Biochemist: A loop phenylalanine stands out at this site, with binder strands and loops gathered around it. It belongs to our target, a ribosomal protein S18 acetylase RimI-like enzyme.

The target sequence is: MAALNVRIATAADVLQLAALEYDQYGAEAYPAPLFYQAIAQWPHLQWLAEGTGLSTRTEQLAGYIMAAPDQQPECCWIMSVLVNSAWRGQGVGKQLLQAWLEHLPAGYREVKLTVAPNNAAAIGLYQQLGFTEQAYLADFLGPGEDRLLLSCYLHP

The starting minibinder, 71 residues long, is: MRIFDSLEELLEYLRENYVNLVEEVLSDDEFYFFAVRPASSPPSVPAVPALALRRGGKWYLFLPRAHDVDS

How do they fit together?

Structural biologist: Every structure and binding outcome here comes from computational prediction, not measurement. That phenylalanine is target F140, met by binder Y18, P38, V48, L63 and P64. The binder's strands cover target L34, W42, W77 and M79, and its C-terminal loop runs past target Y25 and T114.

Biochemist: What does S71V do, at the binder's C-terminus?

Structural biologist: It is predicted to be neutral, so the starting design remains the current lead. Serine makes backbone hydrogen bonds to target G89, Q90 and G91, whereas valine only grazes target A121. Those bonds apparently contribute little.

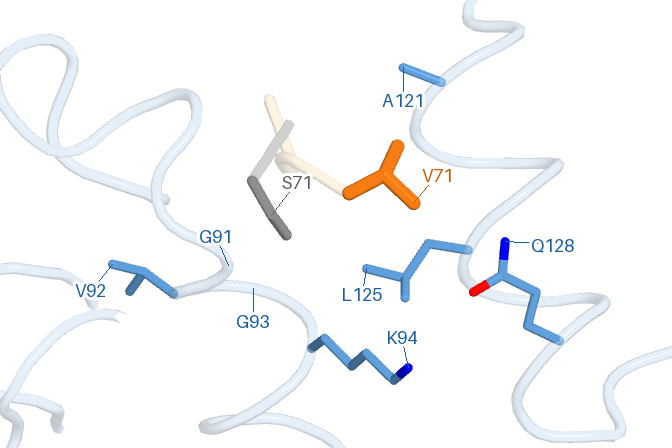
S71V is shown near target G91 and A121, with the old side chain gray, the new one orange and target residues blue. Only one of the repeated predictions is pictured each time, with dashes for its possible hydrogen bonds; the text counts only contacts that most of the models share.

Biochemist: How about M1N, P49M, A66M and V69F together?

Structural biologist: The calculation strongly disfavors them. In the lead, binder M1 touches target E28, P49 rests on target W77 and M79, A66 pairs with the backbone of target T114, and V69 sits among target V81, A122, L125 and Y126. The variant cannot be placed reliably. Crowding by larger side chains is plausible, but no single mutation can be blamed.

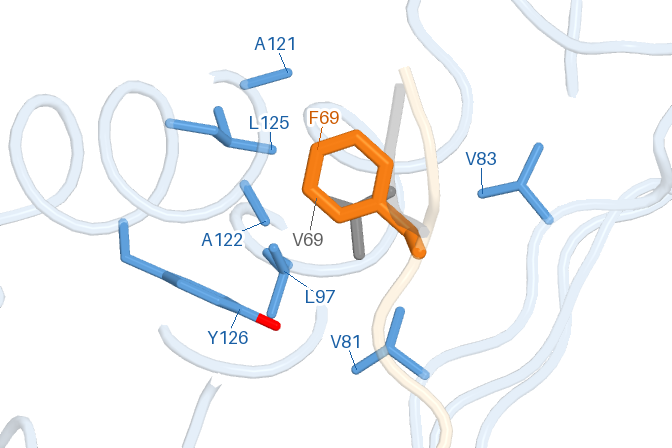
V69F is shown with target V81, A122, L125 and Y126.

Biochemist: And F31R, V45L, L63A and D70A?

Structural biologist: That is a large predicted loss, with no dependable binding arrangement. Originally, binder F31 lies against target L34, Q37, Q41 and W42, V45 against target L137, and L63 against target F140 and L141, while D70 hardly engages. Adding charge and removing hydrophobic surface could both hurt, though this step cannot separate them.

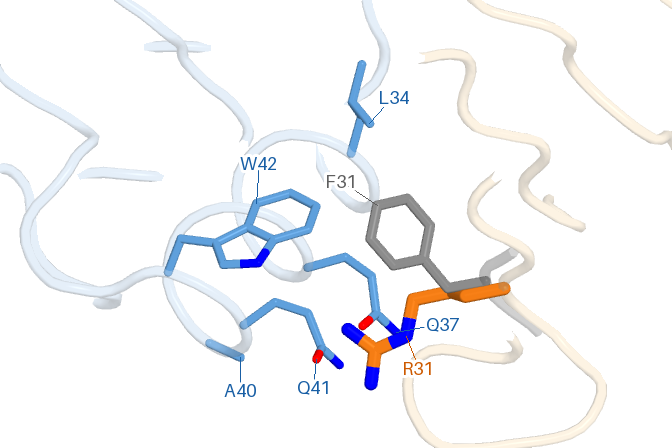
F31R, laid onto the earlier design's pose, is shown with target L34, Q37, Q41 and W42.

Biochemist: What about the charge reversal E30K, in strand 3?

Structural biologist: Predicted binding is essentially unchanged, and the mutation is not kept. Either side chain only brushes target Q37, which suggests that charge matters little here.

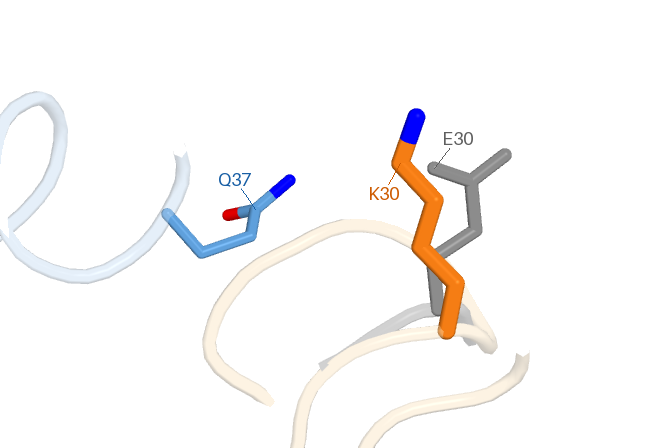
E30K is shown beside target Q37.

Biochemist: How does L51F fare, in strand 4?

Structural biologist: Predicted binding is weaker, so leucine stays. It contacts target W42 and M79, and phenylalanine keeps both while reaching target A68. The contacts alone do not explain the loss, although a rigid ring may fit less comfortably.

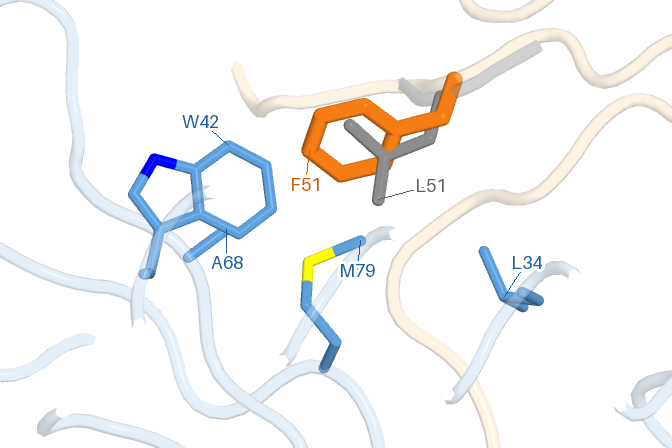
L51F is shown with target W42, A68 and M79.

Biochemist: And R65G, in the C-terminal loop?

Structural biologist: It is favored by the calculation and becomes the current lead. Arginine's salt bridge to target E21 and contacts with target Y30 go, but glycine keeps the backbone pairing with target M79 and adds a backbone hydrogen bond to target R147. Binder H67 now engages E21 and Y30, and binder D68 forms a salt bridge with R147. The benefit may come from the loop resettling.

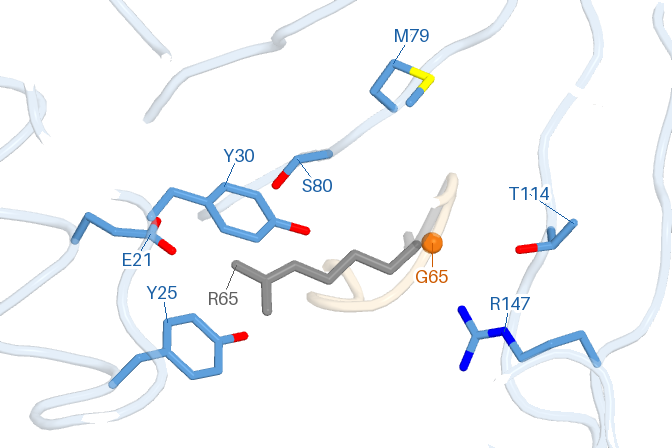
R65G is shown with target E21, Y30, M79 and R147.

Biochemist: What happens with F31V, in strand 3?

Structural biologist: It is predicted to be strongly deleterious. The ring spanned target L34, Q37, Q41 and W42, and with valine no trustworthy complex emerges. A short hydrophobic side chain probably cannot cover that patch.

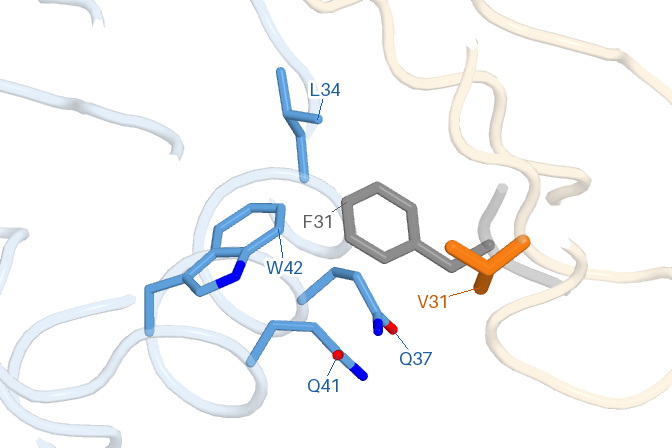
F31V is shown with target L34, Q37, Q41 and W42.

Biochemist: And M1R, at the N-terminus?

Structural biologist: Predicted binding is much weaker. Methionine leans on target E28, whereas arginine finds no lasting partner, despite a charge that might suit glutamate. So small a contact change does not readily explain so large an effect.

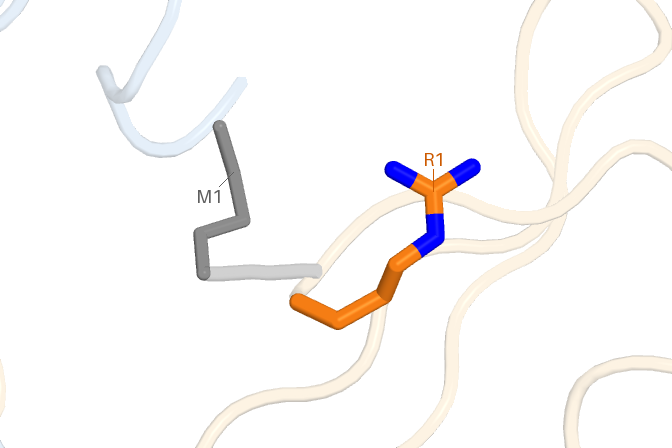
M1R is shown with the old binder laid onto the new pose and no target residue near enough to draw.

Biochemist: What does L63M do, just after strand 5?

Structural biologist: It brings a large predicted loss. Leucine touches both target F140 and L141, while methionine retains only F140. Leucine's branched shape may brace this target loop in a way that a flexible chain cannot.

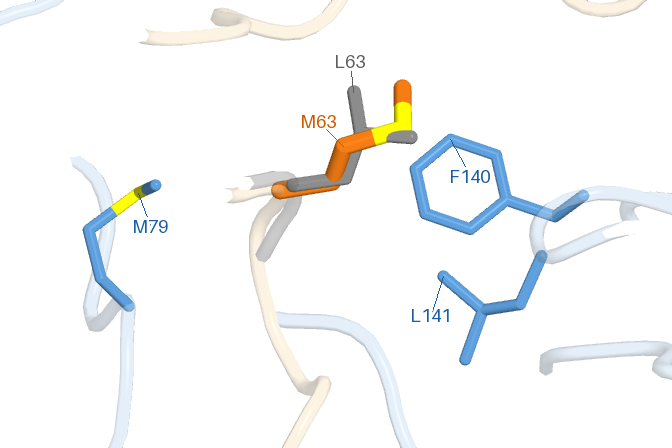
L63M is shown with target M79, F140 and L141.

Biochemist: How about combining A47Y, V48L, F62M and P64F?

Structural biologist: The set is strongly disfavored by the calculation. Binder A47 is peripheral in the lead, but V48 meets target W77 and F140, F62 meets target Y30, P31 and L34, and P64 nestles against target W77, M79 and F140. The variant's placement is too uncertain to read. Several close fits may be disturbed at once.

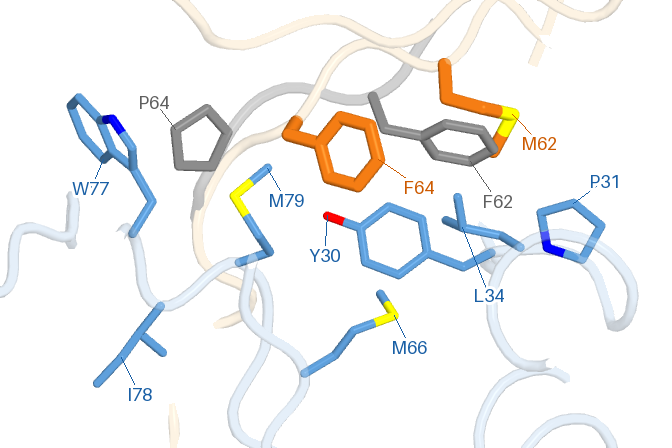
P64F and F62M are shown with target Y30, P31, L34, W77 and M79.

Biochemist: What does the calculation make of F31T?

Structural biologist: Predicted binding is far weaker. Of the ring's partners, threonine keeps only target Q37. Binder L26 also loses its hold on target Q41 and W42, and new contacts elsewhere do not compensate. Together with valine, this suggests that the position needs a large hydrophobic side chain.

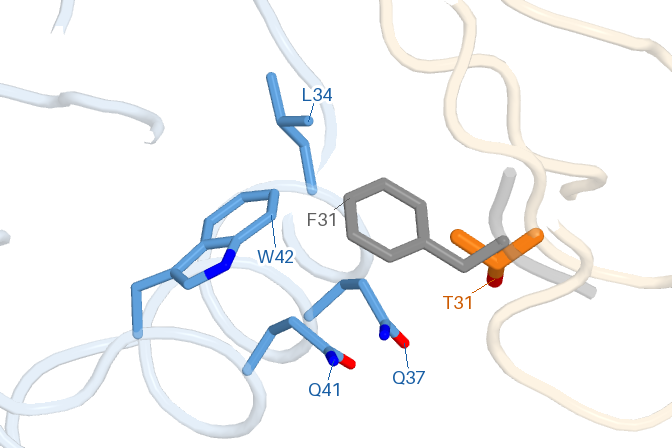
F31T is shown with target L34, Q37, Q41 and W42.

Biochemist: And V48A, in strand 4?

Structural biologist: That is a predicted gain, and it joins G65 in the current lead. Alanine touches target W77 and F140 just as valine did. Meanwhile, binder F33 reaches target W42, and binder M1 reaches target A29 and Y30. Less bulk against the aromatic rings may let the binder settle closer.

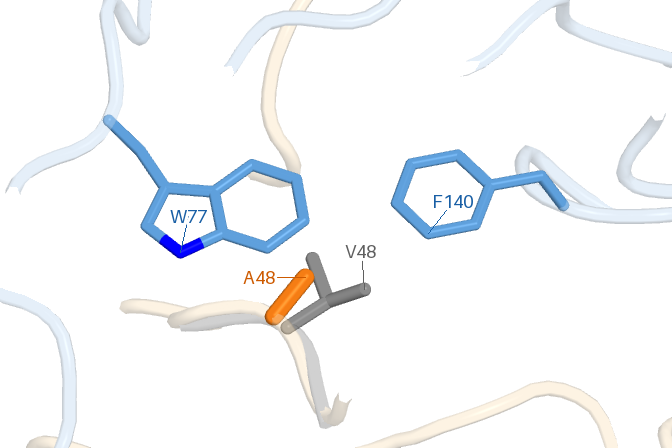
V48A is shown with target W77 and F140.

Biochemist: What if G65R puts the arginine back?

Structural biologist: It is predicted to be neutral, so glycine stays in the lead. Arginine keeps the backbone pairing with target M79 and lies against target Y30 and L141, while binder H67 lets go of target E21 and Y30. Glycine's earlier advantage seems to depend on the surrounding sequence.

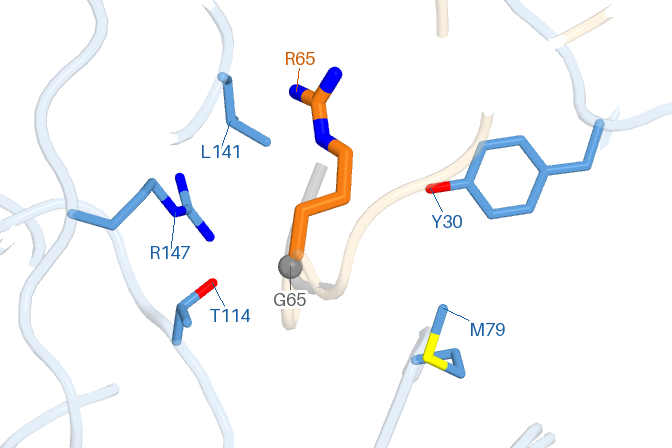
G65R is shown with target Y30, M79, L141 and R147.

Biochemist: How does F33K fare, in strand 3?

Structural biologist: The calculation has no clear preference, and the lead stands. Lysine preserves the contact with target W42, presumably through its methylenes, and adds a hydrogen bond to the backbone of target P69. That may offset giving up the ring.

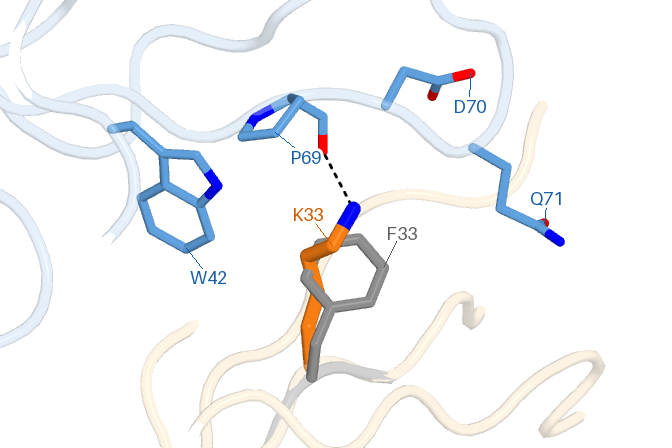
F33K is shown with target W42 and P69.

Biochemist: And V69R, in the C-terminal loop?

Structural biologist: Predicted binding is about the same, so it is not adopted. Valine sits against target V81, A122 and Y126, while arginine moves to target Y25. This looks like an even trade of surfaces.

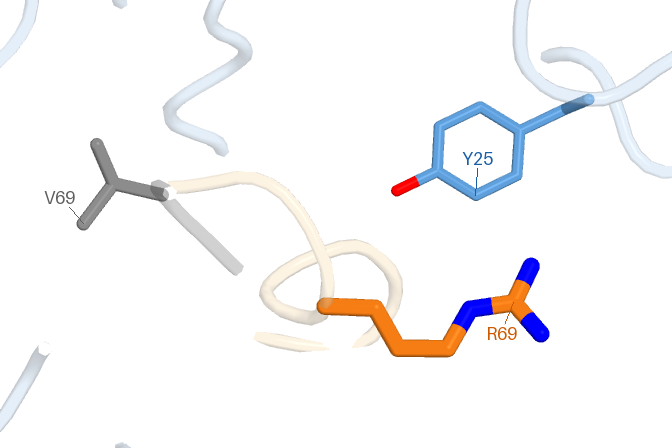
V69R is shown with target Y25, with the old binder laid onto the new pose.

Biochemist: What about V22G, F33K, G65R and V69R in one step?

Structural biologist: The combination is predicted to be beneficial and becomes the current lead. In strand 2, glycine largely gives up valine's contact with target Q71, but the backbone of binder L21 now hydrogen bonds to that residue. Binder K33 again engages target W42 and P69, and R65 meets target M79 and L141. Binder R69 forms a salt bridge with target E21 and lies against target Y25 and Y30, all partners that binder H67 releases.

Biochemist: Can the effect be assigned to one mutation?

Structural biologist: No. Three are individually predicted to be neutral, and V22G never appears alone. It could be responsible, or the mutations could cooperate.

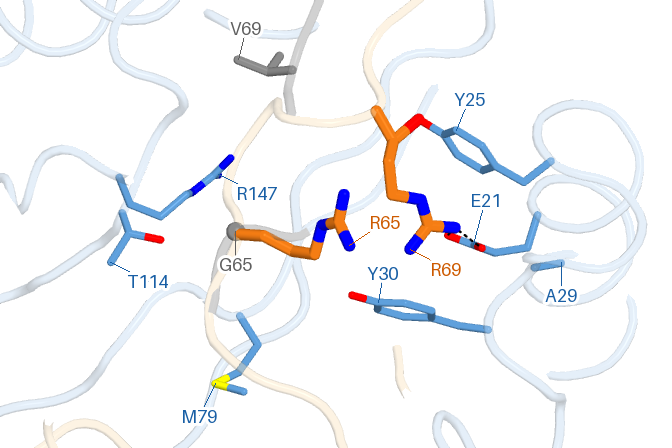
V69R and G65R are shown with target E21, Y25, Y30 and M79, with the old binder laid onto the new pose.

Biochemist: How do K33Y, A48L, P64T and R69I do together?

Structural biologist: They give a predicted loss and are dropped. Binder Y33 and L48 keep their predecessors' partners. Binder T64 holds target W77 and M79 but loses F140, and I69 trades the salt bridge with target E21 for hydrophobic contacts around target V81 and L125. Either change, or the bulk at binder position 48, could contribute.

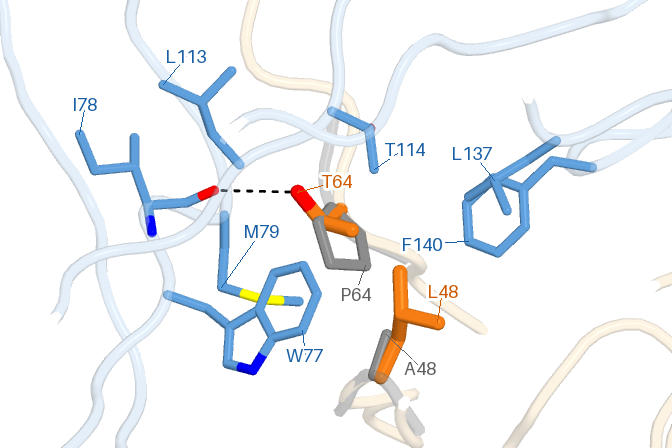
P64T and A48L are shown with target W77, M79, T114 and F140.

Biochemist: And S71E, at the C-terminus?

Structural biologist: It is predicted to be neutral, and serine stays. In this lead serine has no consistent partner, while glutamate touches target N119. As with valine, the terminus seems tolerant.

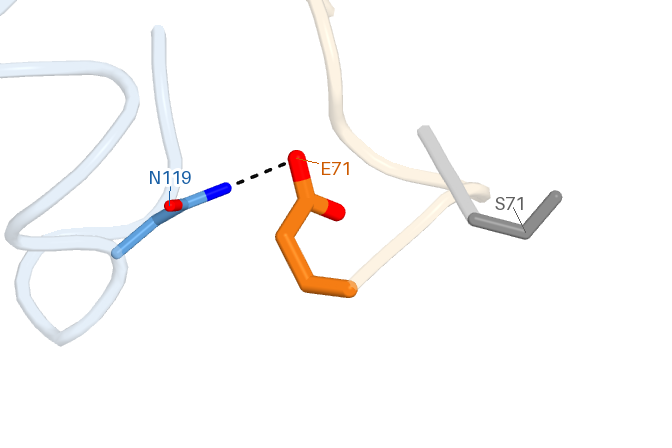
S71E is shown with target N119, with the old binder laid onto the new pose.

Biochemist: Which design comes out best overall?

Structural biologist: The one carrying V22G, F33K, V48A and V69R, with position 65 back to its original arginine. Its predicted binding is much stronger than the start's, and its interface is modelled with confidence.

Its sequence is: MRIFDSLEELLEYLRENYVNLGEEVLSDDEFYKFAVRPASSPPSVPAAPALALRRGGKWYLFLPRAHDRDS

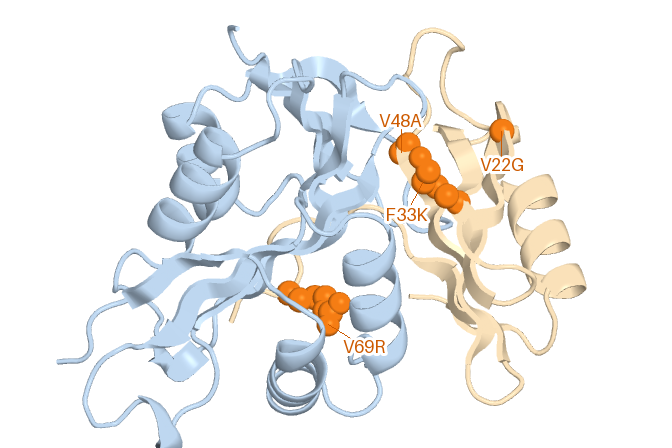
The whole final complex is shown with the target pale blue, the binder pale orange and side chains that differ from the start as orange spheres.

Biochemist: So what does this target want from a binder?

Structural biologist: The predictions favor a closely fitted hydrophobic face. That means a large ring at binder position 31 against target L34 and W42, leucine at 51 against target W42 and M79, leucine at 63 against target F140 and L141, and a small alanine at 48 against target W77 and F140. Methionine is preferred to arginine at position 1. Binder P49, F62 and P64 also line the interface, though none is varied alone.

Around that face, the favored combination has glycine at 22, lysine at 33 reaching the backbone of target P69, and arginine at 69 pairing with target E21, while the backbone at 65 and 66 bonds to target M79 and T114. Binder positions 30 and 71 appear permissive. The predictions argue against small side chains at 31, phenylalanine at 51, methionine at 63 and, less certainly, added bulk at 48.